Q: The target is a bacterial DUF4258 domain-containing protein: MKVLQQMRQAIRQQKYRISSHANDEMADDFLEAADIENIIFTGKIMRKFTHDPRGARYEVLGDTMDSRRAYAVCRLLASGTFLIITAYVEEKR

The starting binder is a nanobody: QVQLQESGGGLVQPGGSLRLSCAASGRYLRDAPMSWFRQAPGKEREFVATAAGFSGSTFYADSVQGRFTVSRDNAKNTVYLQMNSLKPEDTAVYYCAIRWVDDDGILYEYWGQGTQVTVSS

Where do they meet?

A: The site includes the target's helical residues R8, R12, F41 and T42, the strand at K44 and I45, and the loop at M65 and D66. The binder's CDR1 pairs D31 with target R12, CDR2 sets F54 against target I11, E37 and F41, and CDR3 runs past target R8 and T42 to K44. Binder F47, T50 and F59 gather around target M65. Numbering is sequential along each chain, with no antibody scheme. All structures and outcomes here are computed predictions, untested by experiment.

Q: Each trial alters the template, the best design so far. What do the swaps A52I, R99Q and D102W do?

A: They are predicted to be strongly deleterious. The binder no longer settles into a reliable position, so its new contacts are unknown. In the template, A52 touches target M65, R99 lies against target R69, and the backbone of D102 hydrogen-bonds to target R8. Added bulk may disrupt this fit, but no single swap can be blamed.

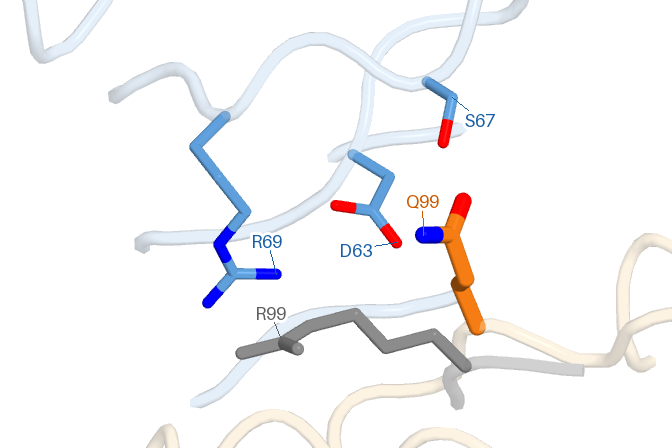
R99Q is overlaid on the earlier pose near target D63, S67 and R69, with the old side chain gray, the new one orange and target residues blue. In every panel, a dashed line is a polar contact in that particular model; the text goes by what most predictions agree on, which may be fewer bonds.

Q: What about G56S, G105N and E109D?

A: The modelled interaction gets stronger, and this becomes the template. G105 has no lasting contact, whereas N105 rests against target L4, K44 and I45 and hydrogen-bonds to the I45 backbone. An amide suits such an exposed strand backbone. Binder positions 56 and 109 stay off the target, so N105 is the likeliest cause, though it is not isolated. The gain comes despite lost hydrogen bonds at binder positions 100 to 102.

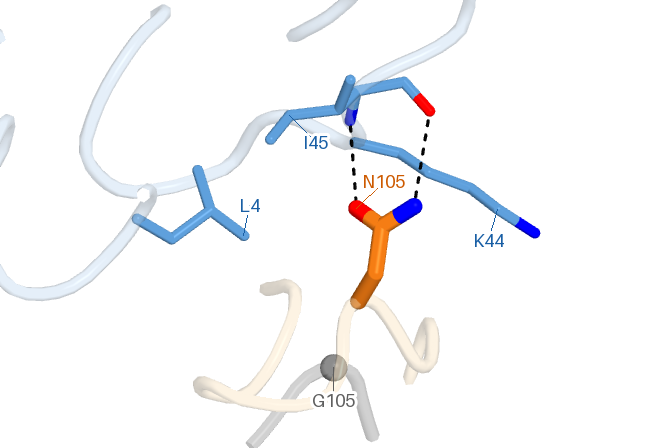
G105N is shown with target L4, K44 and I45.

Q: How do Y28T, R30S and G53P fare?

A: This trial is predicted to be deleterious, so the template stays. Neither CDR1 position holds a steady contact before or after. P53 gains a contact with target F41 that glycine lacks, and binder F54 reaches target R12, so the contacts do not explain the decline.

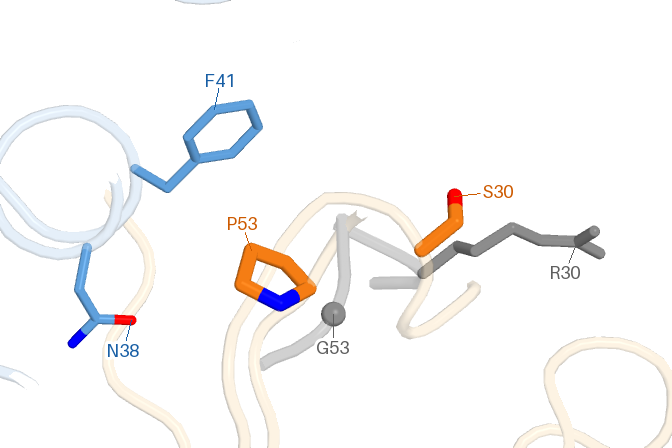
G53P and R30S are shown with target N38 and F41.

Q: And G53P alone?

A: The modelled interaction gets weaker, and the swap is dropped. Proline again meets target F41. Its ring restricts the backbone, which in this version of CDR2 may cost more than the contact returns.

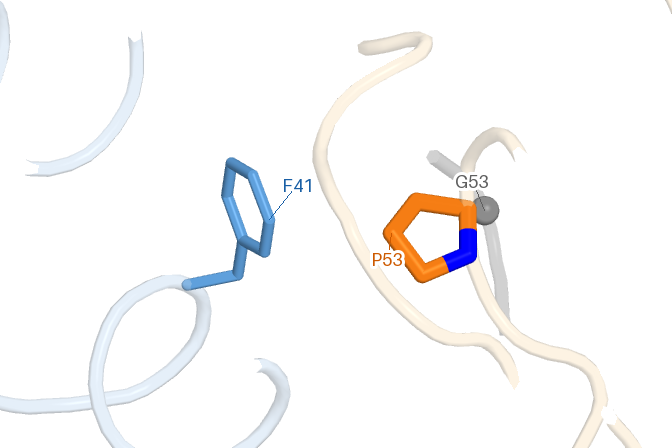
G53P is shown beside target F41.

Q: What does V101T do?

A: It is predicted to be beneficial and is carried forward. Like valine, threonine touches target G43 and K44 and keeps a backbone hydrogen bond to target R8. It also hydrogen-bonds to the backbone of target T42, through both its own backbone and its side chain. Offering a hydroxyl on a valine-like shape probably suits this polar spot.

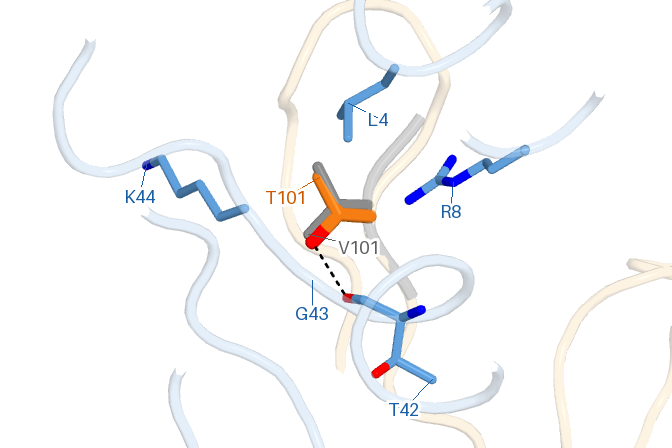
V101T is shown with target L4, R8 and T42 to K44.

Q: What happens with Y28T, G53P and T101V?

A: The modelled interaction gets much weaker. Position 101 gives up its hydrogen bonds to target R8 and T42, and binder D103 loses its salt bridge to target R8. P53 touches target F41, while position 28 stays out of contact. The result fits the separate trials at 53 and 101, and the template is unchanged.

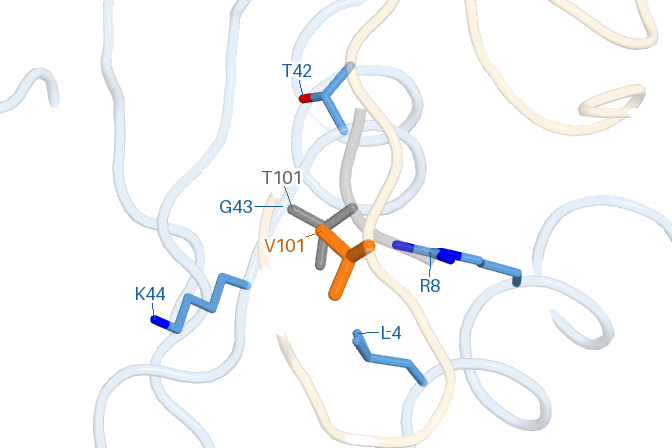
T101V is shown with target L4, R8 and T42 to K44.

Q: What about A52G with G53P?

A: The pair is predicted to be beneficial and enters the template. A52 only grazes target M65, and G52 likewise only brushes target N38 and M65. However, binder P53 and P33 now both lie against target F41, F54 reaches target R12, and R99 meets target D63. In exchange, F47 leaves target M65 and T101 loses its bonds to target T42.

Every variant with proline beside A52 fares worse, so glycine plausibly supplies the room or backbone freedom that proline needs. A52G is not tried alone, so that remains an inference.

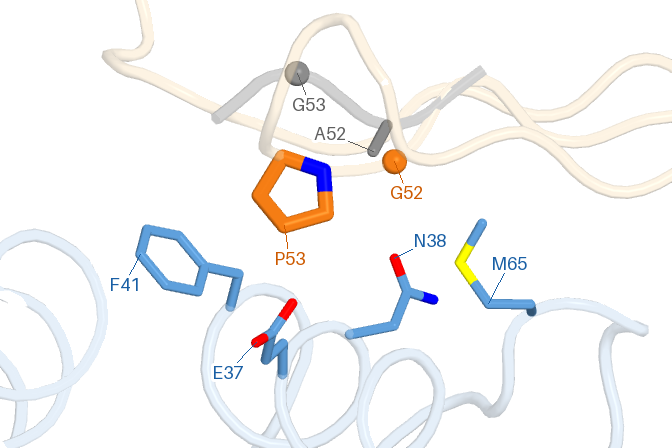
A52G and G53P are shown with target E37, N38, F41 and M65.

Q: How do T101V and I106V compare with that template?

A: They are predicted to be neutral and are not kept. V101 loses threonine's hydrogen bond to the backbone of target G43, but retains the packing against target L4, G43 and K44 and the backbone bond to target R8. Position 106 has no stable contact either way. New contacts from P53 to target N38 and W100 to target R8 may offset the loss.

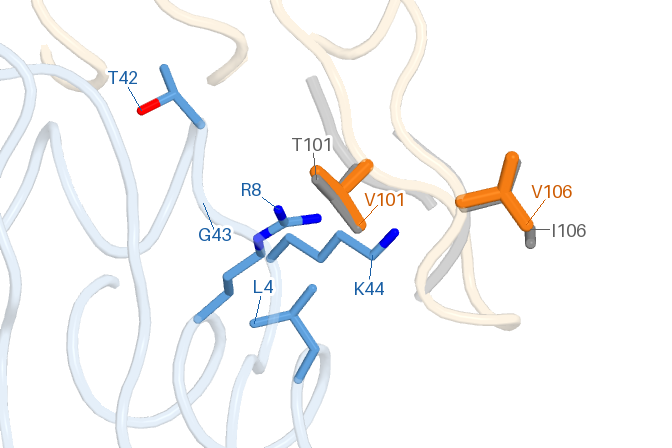
T101V and I106V are shown with target L4, R8 and T42 to K44.

Q: And R30S with T101V?

A: The modelled interaction is about the same, so the template stands. V101 makes the same trade as in the previous trial. Serine gives up R30's contact with target R12, which also separates two positive charges.

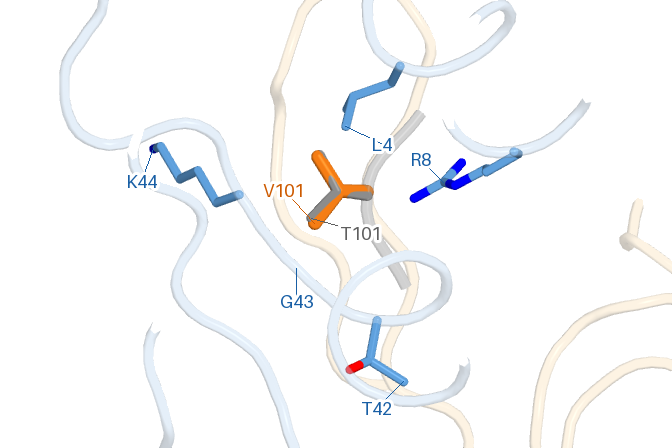
T101V is shown among target L4, R8 and T42 to K44.

Q: What does R30S do by itself?

A: The swap is predicted to be neutral, and R30 stays. Arginine leans on target R12 while serine makes no lasting contact. Lost packing and relieved repulsion may cancel, or both may matter little.

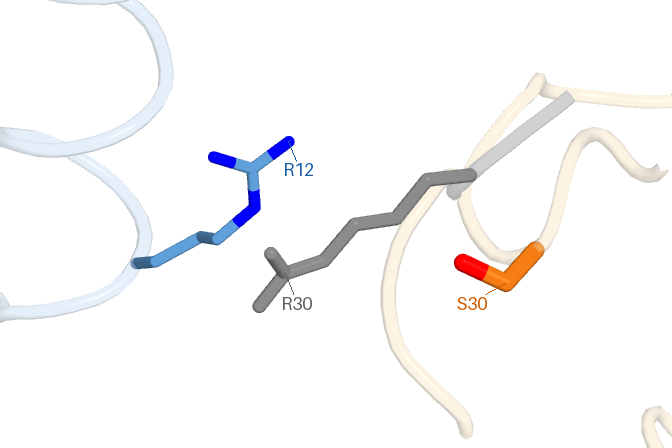
R30S is shown beside target R12.

Q: What about L29F, G52S and P53A?

A: Together they are predicted to be strongly deleterious and are discarded. A53 lacks proline's contact with target F41, S52 only skims target M65, and position 29 remains off the target. Binder R99 also stops packing against target D63. Gains elsewhere in CDR3, including a salt bridge from D103 to target R8, do not compensate. Losing the glycine-proline pair is a plausible cause, though F29 could also disturb CDR1.

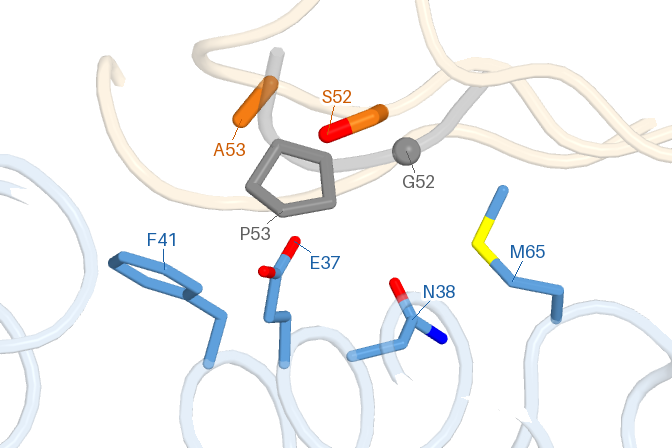
P53A and G52S are shown with target E37, N38, F41 and M65.

Q: How do Y28T, T101V and I106V turn out?

A: The modelled interaction hardly changes, and the template remains. Positions 28 and 106 have no steady partner on the target with either residue. Valine at 101 again preserves the packing and the bond to target R8, dropping only the bond to target G43.

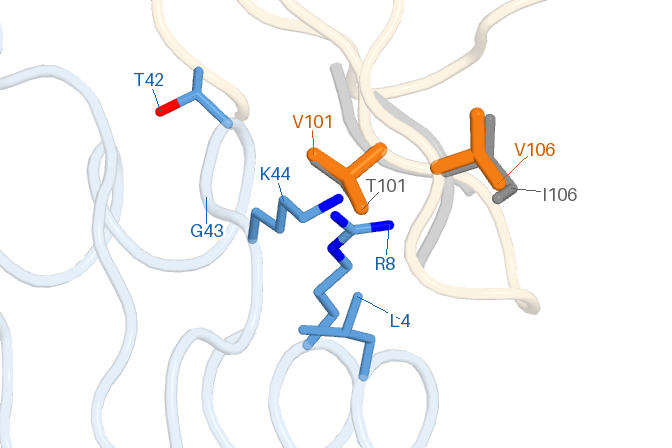
T101V and I106V are shown near target L4, R8 and T42 to K44.

Q: What do R30K, W100Y and N105G do?

A: They make the modelled interaction much weaker, and none is kept. G105 loses asparagine's packing and hydrogen bond along the target strand, leaving faint contact with target L4 and K44. K30 lets go of target R12, while Y100, like tryptophan, touches the target only lightly. Packing against target F41, D63 and S67 also thins, despite new contacts from binder F47 and T101. N105G is the leading suspect, given the gain when asparagine arrives, but the other swaps may contribute.

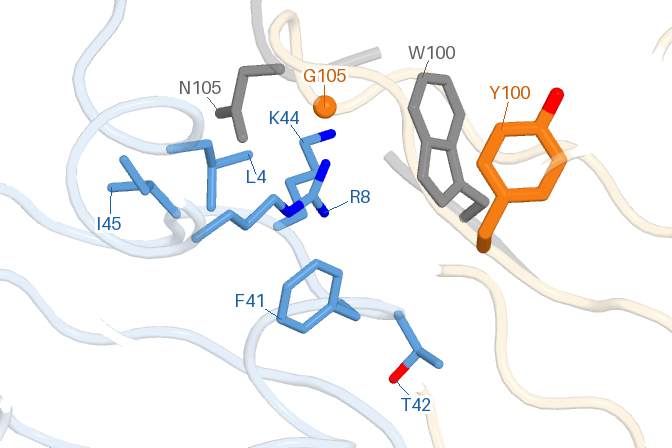
N105G and W100Y are shown with target L4, R8, F41, T42, K44 and I45.

Q: And Y28T with T101V?

A: This pair is predicted to be neutral, leaving the template as it is. Position 28 stays out of contact, and V101 keeps everything except the hydrogen bond to target G43. The hydroxyl that helps in an earlier template appears dispensable once G52 and P53 are present.

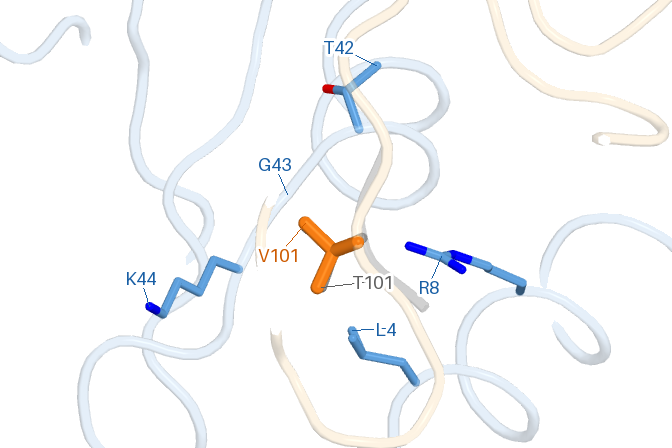
T101V is shown alongside target L4, R8 and T42 to K44.

Q: What happens with G52H, F54V and T58S?

A: The prediction is strongly deleterious, so they are set aside. F54 spans target I11, R12, E37 and F41, but the smaller valine reaches only F41. H52 makes more contact than glycine, lying against target A34, E37 and M65 and hydrogen-bonding to E37. Position 58 grazes target M65 either way. Losing the aromatic ring, glycine's flexibility or both probably outweighs what histidine adds.

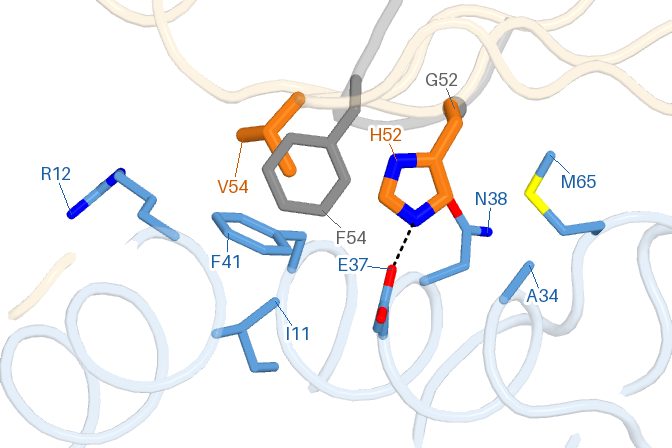
F54V and G52H are shown with target I11, R12, A34, E37, F41 and M65.

Q: What about R30Q, F54E and F59L?

A: The modelled interaction gets far weaker, with no dependable placement from which to read new contacts, and the template is retained. There, R30 touches target R12, F54 covers the patch around target I11 and F41, and F59 rests on target M65 and D66. Glutamate at 54 would put a negative charge on a largely hydrophobic surface beside target E37. That seems the likeliest problem, although losing the ring at 59 may matter too.

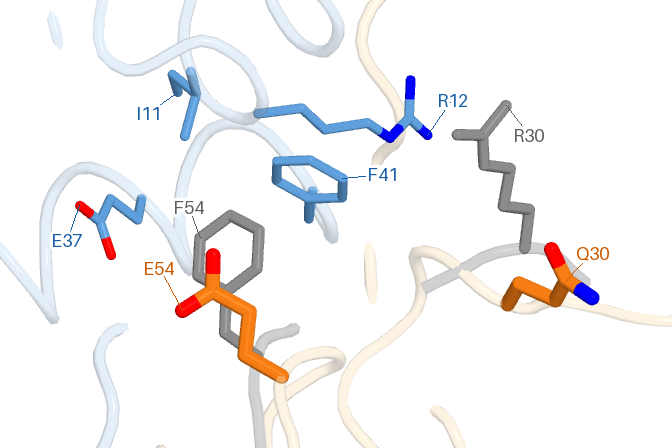
F54E and R30Q are overlaid on the earlier pose near target I11, R12, E37 and F41.

Q: Which design comes out best?

A: It is the template carrying A52G, G53P, G56S, V101T, G105N and E109D, with a confidently modelled interface and a predicted interaction far stronger than the starting design's.

Its sequence is: QVQLQESGGGLVQPGGSLRLSCAASGRYLRDAPMSWFRQAPGKEREFVATAGPFSSSTFYADSVQGRFTVSRDNAKNTVYLQMNSLKPEDTAVYYCAIRWTDDDNILYDYWGQGTQVTVSS

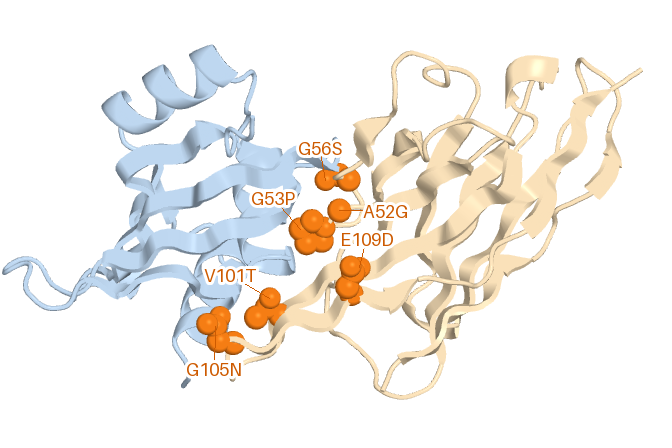
The whole complex is shown with the target pale blue, the binder pale orange and side chains that differ from the start as orange spheres.

Q: What does this target want from a binder?

A: The predictions favor rings around target F41: binder P33, an aromatic F54, and P53 provided glycine precedes it. Along the target strand, they favor asparagine at 105, which bonds to the backbone of target I45, and a small branched residue at 101, where threonine matches or beats valine depending on the template.

The best model also places binder F37, F47, T50 and F59 around target M65 to S67, with salt bridges from D31 to target R12, R99 to target D63 and D104 to target K2, though no trial isolates these. Binder positions 28, 30 and 106 tolerate threonine, serine and valine respectively.

The predictions disfavor proline at 53 beside alanine, and combinations that put a bulky residue at 52, shrink or charge 54, or remove the side chain at 105. An added contact is not enough by itself, since the same swap can appear in a better or a worse design depending on its neighbor.